Q: The target is the ArnR1-like winged helix-turn-helix domain-containing protein from Nitrososphaerota.

Target sequence: MARKVISQSKEKRSRMELYYAVLNAMRIELIDNETVRPTRIQFLVGTSYDKLTTYFTELEEKNLIVTDPLILTEKGKKFLKEYDRIDELTKKLGIKFFQDD

Starting antibody Fv, numbered sequentially along each chain: VH: QVQLVQSGAEVKKPGASVKVSCKASGYTYDYYKIHWVRQAPGQGLEYMGWIDFYSGKTNYAQKFQGRVTMTRDTSISTVYMEVRRLRSDDTAVYYCATSDGLRNVWGQGTLVTVSS VL: DIVMTQSPSSLSASVGDRVTITCRASQNVEAYVHWYQHEPGKAPKLLIYAVDKLAGGVTSRFSGSGSGTDFTLTISTLQPEDFATYYCLQGNVKSSTFGGGTKVDIK

Computed backbone of the complex, before any changes:
Amino acid sequence: MARKVISQSKEKRSRMELYYAVLNAMRIELIDNETVRPTRIQFLVGTSYDKLTTYFTELEEKNLIVTDPLILTEKGKKFLKEYDRIDELTKKLGIKFFQDD
Amino acid sequence: QVQLVQSGAEVKKPGASVKVSCKASGYTYDYYKIHWVRQAPGQGLEYMGWIDFYSGKTNYAQKFQGRVTMTRDTSISTVYMEVRRLRSDDTAVYYCATSDGLRNVWGQGTLVTVSS
Amino acid sequence: DIVMTQSPSSLSASVGDRVTITCRASQNVEAYVHWYQHEPGKAPKLLIYAVDKLAGGVTSRFSGSGSGTDFTLTISTLQPEDFATYYCLQGNVKSSTFGGGTKVDIK
């Protein structure tokens, strides 16, 4: 389960994919909720709390989120939109774009 | 709604330590950071640092590195901020603060007086 | 650490005046700037977060703007309850820093 190690060695999420997962989880939570709860994001992303807080720090440094309150910035929303467009384009070309660095 | 309730006022002598508590109450504990801010008499607000309630990770402003320790007790939803080797210029009202949705939630403040 | 230079340090104004307070960062910050109101004897109150967004329950008389190094809080029509000290805060995760404050007094 953990991985069929050989065939899934590249299935580890890159830092970019992890950032996307965090930001996308936040976008989804904000559709129906006023607030983003860190433990809910942890659950949706499937990461440890310590790693999640590291990602939040890095995302805030990149101006993609604000903490206190925990929200997406306009730049964060744009990042998600552009990422979604790249993903859609690569699917039309038959290319998987999610790989580790 | 989250409320932050701080321990009562304290009078200390120079060289002593003080430990201020900040207890969260309400129906949710899904908050990320508790911040500490102080204001000395006649002065502006001064940022001290934060503690992540769940992980216990801390970040201290440079001025307070080495003199301030923040801890938490998850079983009673309480964070603590300790200032050691107190000086007269540590006399201030000390606040804890956190986010609750799009609101900032602040404790009522704790006056710490350092006098010889 | 980023130094936030706030000006003016104090001002006198009348009810109904438009008040503008500025805050300048010592280096270009893409980090968000927040604005707080502080009345003596009370806890500080968040007014504006992330440069230009109103905090919950805050009147639209308050607005924020700015980018880079220069940020502004505006009170469009000063009311009696607005006489207080105002602080900017740069909210960088590694270090947060308040400006020196602007005391708004009744004229």
């Amino acid at each position: 389960m953990a991985r069929k190690v050989i065939s899934q060695s590249k299935e580890k999420r890159s830092r970019m994919e992890l950032y996307y997962a965090v930001l996308n989880a936040m976008r989804i939570e904000l559709i129906d909720n006023e607030t983003v709860r860190p433990t809910r994001i942890q659950f949706l992303v499937g990461t440890s709390y310590d790693k999640l807080t590291t990602y939040f720090t890095e995302l805030e440094e990149k101006n993609l989120i604000v903490t206190d309150p925990l929200i997406l910035t306009e730049k964060g929303k744009k990042f998600l939109k552009e990422y979604d467009r790249i993903d859609e384009l690569t699917k039309k070309l038959g290319i998987k774009f999610f790989q580790d660095d | 709604q989250v409320q932050l309730v701080q321990s009562g006022a304290e009078v200390k002598k120079p060289g002593a330590s003080v430990k201020v508590s900040c207890k969260a109450s309400g129906y949710t504990y899904d908050y990320y950071k508790i911040h500490w801010v102080r204001q000395a008499p006649g002065q502006g607000l001064e940022y001290m640092g934060w503690i992540d309630f769940y992980s216990g990770k801390t970040n201290y402003a440079q001025k307070f590195q080495g003199r301030v320790t923040m801890t938490r007790d998850t079983s009673i939803s309480t964070v603590y901020m300790e200032v050691r080797r107190l000086r007269s210029d540590d006399t201030a009202v000390y606040y804890c603060a956190t986010s609750d949705g799009l609101r900032n939630v602040w404790g009522q403040g704790t006056l710490v007086t350092v006098s010889s | 650490d980023i130094v936030m230079t706030q000006s003016p340090s104090s001002l006198s104004a009348s009810v109904g005046d438009r008040v503008t307070i500025t805050c300048r960062a010592s280096q270009n910050v893409e980090a968000y700037v927040h604005w707080y109101q502080h009345e003596p004897g009370k806890a500080p109150k968040l007014l504006i977060y992330a440069v230009d967004k109103l905090a919950g329950g805050v009147t639209s008389r308050f607005s924020g703007s700015g980018s880079g190094t220069d940020f502004t809080l505006t009170i469009s029509t000063l009311q009696p309850e607005d006489f207080a000290t105002y602080y900017c805060l740069q909210g960088n995760v590694k270090s947060s820093t308040f400006g020196g404050g602007t005391k708004v007094d009744i004229k």

A: All structures and binding outcomes here are computed, not measured.

Q: VH Y54, in CDR-H2, packs against target Y49. What does Y54F do?

A: It is predicted to bind worse. Phenylalanine still rests on target Y49, so the contacts don't explain why losing the hydroxyl matters.

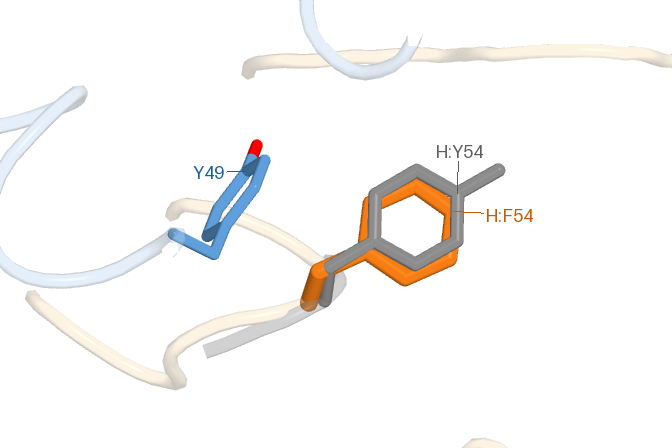
VH Y54F beside target Y49, with the old side chain gray, the new one orange and the target blue. The close-ups each come from a single predicted structure, whose polar contacts are dashed; a bond that most other predictions lack is treated as absent in the text.

Q: What about VH Y54D/G101N, which changes that tyrosine and a CDR-H3 glycine grazing target T35 and P69?

A: The pair is predicted to destabilize the complex greatly. No reliable pose emerges, and neither change can be blamed individually.

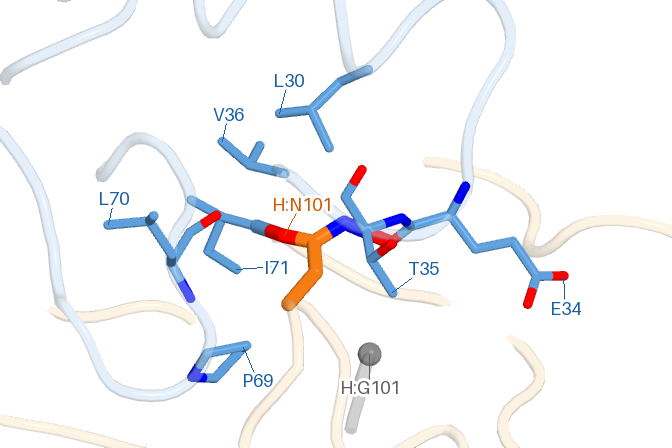
VH G101N with target residues including E34, T35 and P69.

Q: VH S99, in CDR-H3, lies against target D68. How does S99L fare?

A: It is expected to hurt badly. The model finds no convincing placement; a larger, greasy side chain may fit poorly beside that carboxylate.

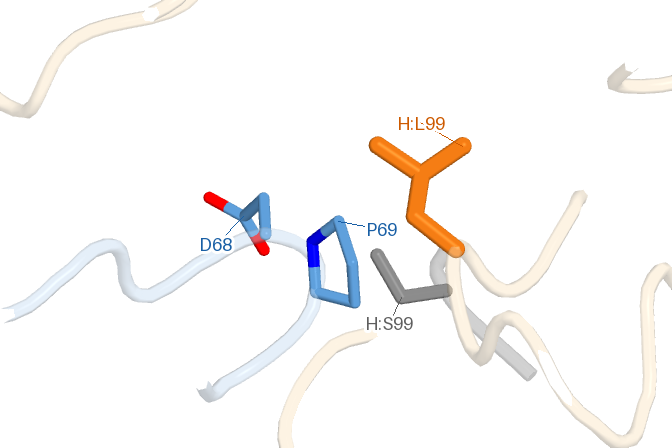
VH S99L with target D68 and P69.

Q: And VH S99R, at the same contact with target D68?

A: This too is predicted to bind far worse, with no dependable pose. Since even a complementary charge fares badly, limited room is a plausible explanation for both changes.

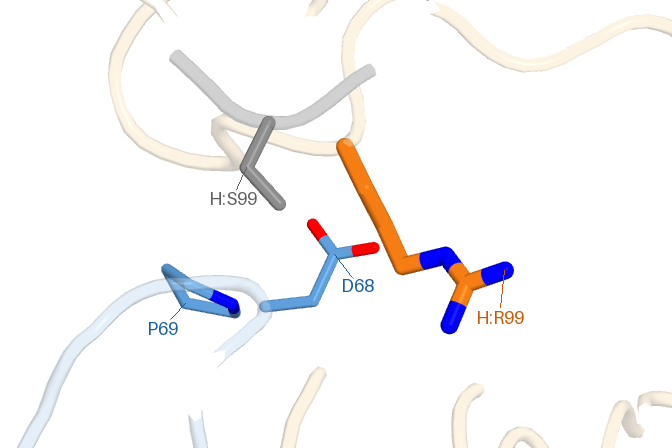
VH S99R with target D68 and P69.

Q: VH L102, also in CDR-H3, touches target P69. What happens with L102K?

A: It is predicted to stabilize the complex, and this design becomes the template. Lysine forms a salt bridge with target E34, probably gaining from an acidic loop residue that leucine cannot pair with. Elsewhere, VH W50 now meets target T57.

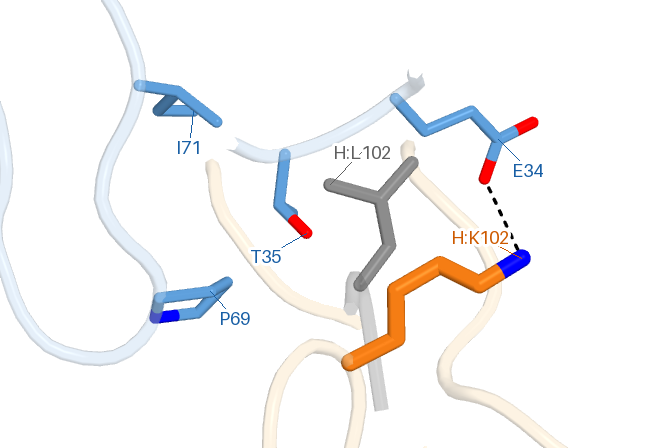
VH L102K with target E34, T35, P69 and I71.

Q: In the template, VL V93 of CDR-L3 sits against target E60 and E61. What does V93S do?

A: The design is predicted to bind better, so S93 joins K102 in the template. Serine packs against target T57 and E60 and hydrogen-bonds to E60, while neighboring VL N92 gains hydrogen bonds to target N63 and the E60 backbone. A small hydroxyl side chain likely suits this acidic helix surface better than a hydrocarbon.

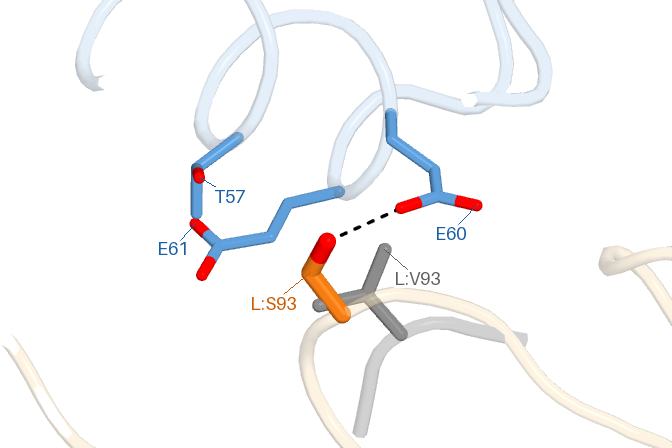
VL V93S with target T57, E60 and E61.

Q: Framework residue VL Y49 covers target P69 and I71. How does Y49N compare?

A: It is expected to hurt considerably. Asparagine keeps target P69 but loses I71, and the new VL N92 hydrogen bonds disappear. It may be too small to cover this nonpolar patch.

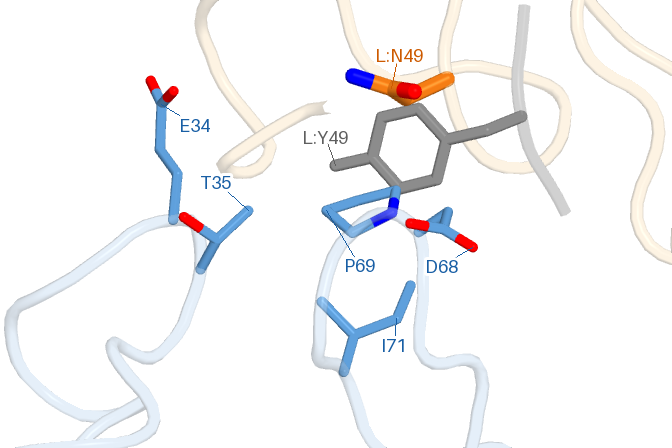
VL Y49N with target residues including D68, P69 and I71.

Q: What about VL Y49L, over the same two target residues?

A: Leucine is also predicted to bind far worse. It reaches both target P69 and I71, so those contacts alone don't explain the drop, though VH K33 loses a salt bridge to target E60. Together, the two designs suggest a need for tyrosine's broad ring.

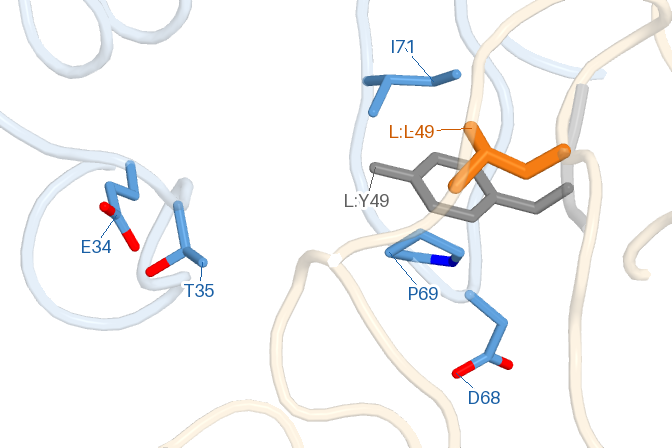
VL Y49L with target residues including D68, P69 and I71.

Q: VH G101 only brushes target T35 and P69. What does G101W do?

A: It is predicted to destabilize the complex substantially. Tryptophan packs against target D68 and P69 and hydrogen-bonds to the D68 backbone, but the antibody shifts, breaking the salt bridges from VH D30 to target R37 and VH K33 to target E60. The added bulk seems to cost more than it gains.

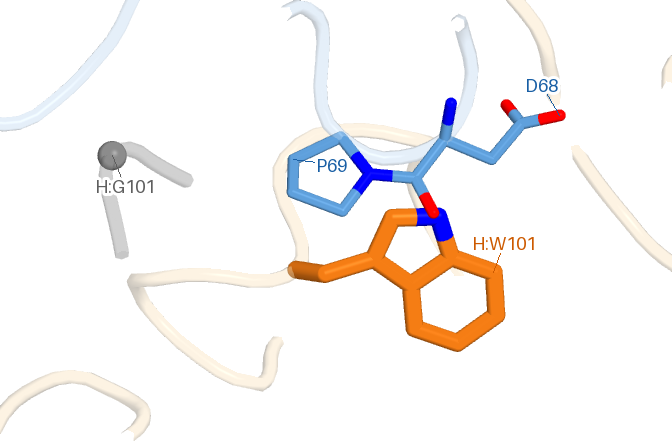
VH G101W with target D68 and P69.

Q: VH Y54 now contacts target Y49 and D50. How does Y54W fare?

A: Binding is predicted to be worse. Tryptophan keeps target Y49 but not D50, and the VH Y29 backbone loses its hydrogen bond to target Y49. The bigger ring may seat CDR-H2 differently.

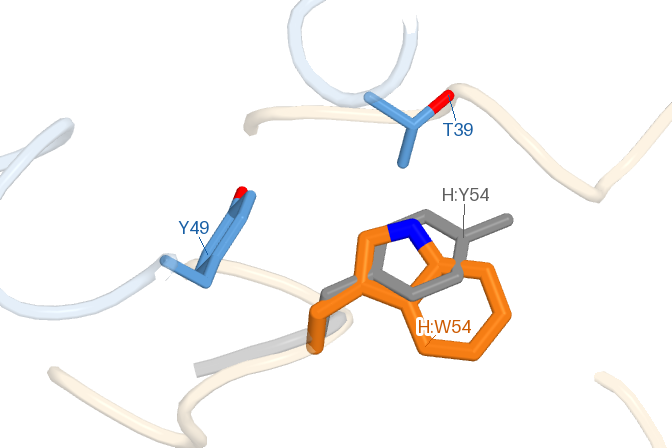
VH Y54W with target T39 and Y49.

Q: VH D30, in CDR-H1, salt-bridges target R37, touches P38 and hydrogen-bonds to T39. VH K102 pairs with target E34 and touches T35. What about D30W/K102N?

A: Together they are expected to hurt severely. Tryptophan only packs against target T39, while asparagine touches target T35 and hydrogen-bonds to E34. Losing both salt bridges is a likely cause, but their shares cannot be separated.

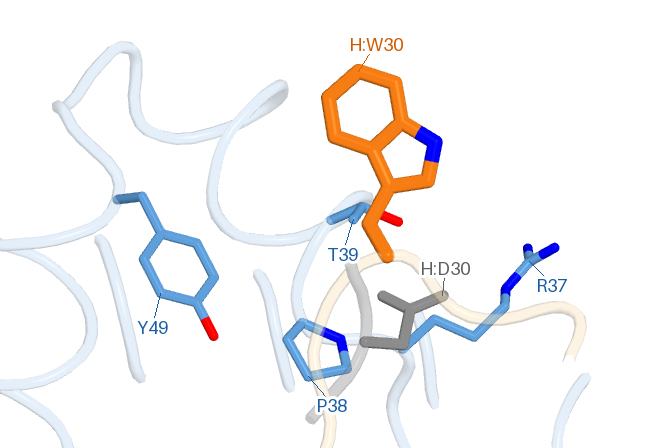
VH D30W with target R37, P38, T39 and Y49.

Q: And VH K102M alone, replacing the partner of target E34?

A: The prediction is for far worse binding. Methionine makes no lasting target contact, and the pose moves. It is long and flexible like lysine, which points to the positive charge as what matters.

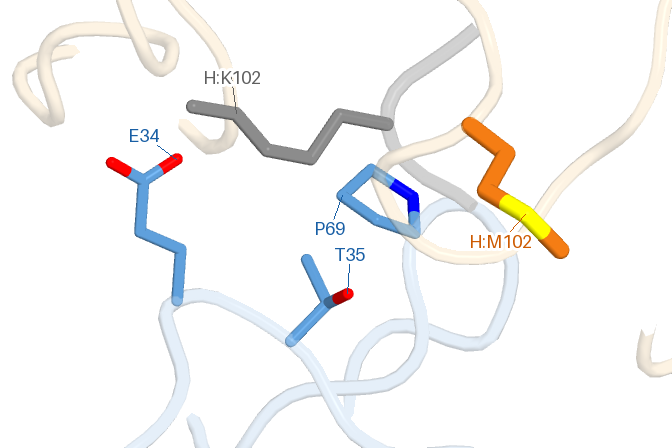
VH K102M with target E34, T35 and P69.

Q: VL S93 touches target T57 and hydrogen-bonds to E60. What does S93L do?

A: It is predicted to destabilize the complex sharply. Leucine holds no consistent contact, and VL Y49 and K53 both lose target I71. As with valine, a nonpolar side chain seems a poor match here.

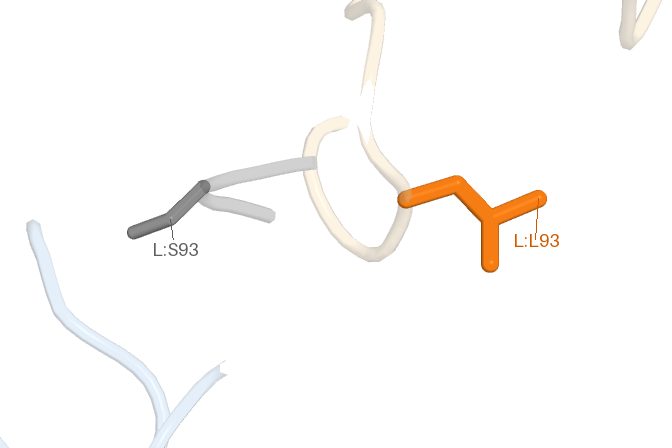
VL S93L, with no target residues drawn.

Q: What about VH Y54G, where tyrosine meets target Y49 and D50?

A: This design is predicted to bind far worse. Glycine hardly reaches target Y49. The milder losses with phenylalanine and tryptophan suggest that an aromatic ring supplies much of this position's value.

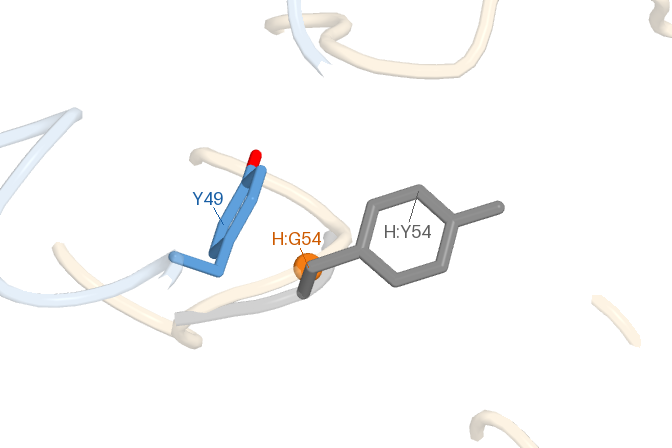
VH Y54G with target Y49.

Q: VH S55, in CDR-H2, skims target D50, T53 and T54, while VL V29, in CDR-L1, has no stable contact. What do VH S55N/VL V29T do?

A: The pair is expected to help, and both enter the template. VH N55 hydrogen-bonds to target T53 and T54, the VL T29 backbone hydrogen-bonds to target N63, and VL E30 gains a salt bridge to target K75. Asparagine's longer reach plausibly suits the two threonines, but neither change is tested alone, so the credit cannot be divided.

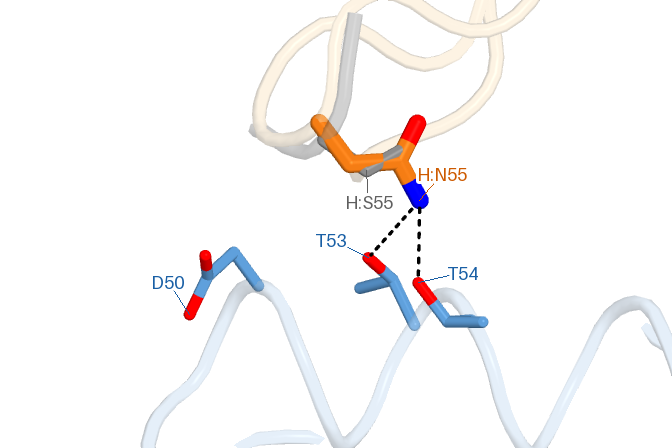
VH S55N with target D50, T53 and T54.

Q: Which design is best overall?

A: The one carrying VH S55N/L102K and VL V29T/V93S. It is predicted to bind far better than the start, with moderate confidence in the modelled interface.

Its sequence: VH: QVQLVQSGAEVKKPGASVKVSCKASGYTYDYYKIHWVRQAPGQGLEYMGWIDFYNGKTNYAQKFQGRVTMTRDTSISTVYMEVRRLRSDDTAVYYCATSDGKRNVWGQGTLVTVSS VL: DIVMTQSPSSLSASVGDRVTITCRASQNTEAYVHWYQHEPGKAPKLLIYAVDKLAGGVTSRFSGSGSGTDFTLTISTLQPEDFATYYCLQGNSKSSTFGGGTKVDIK

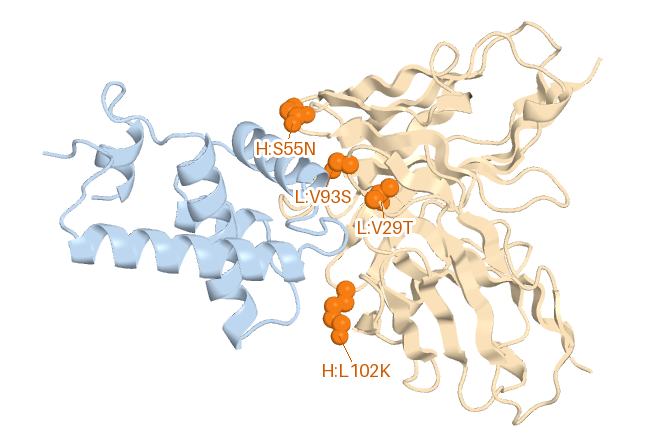
The whole final complex, with the target pale blue, the antibody pale orange and the changed side chains as orange spheres.

Q: What does this target want from a binder?

A: The predictions favor polar partners for its charged and hydroxyl groups: a positive charge at VH 102 for target E34, and a small hydrogen-bonding residue at VL 93 for target E60. They favor tyrosine at VH 54 against target Y49, and at VL 49 over target P69 and I71.

With less direct evidence, they support aspartate at VH 30 for target R37 and T39, and asparagine at VH 55, facing target T53 and T54, together with threonine at VL 29. VH K33, VH H35 and VL E30 also engage target E60, D68 and K75 respectively, but are never varied.

They argue against bulk at VH 99 and 101, nonpolar side chains at VH 102 and VL 93, and replacing either of those two tyrosines.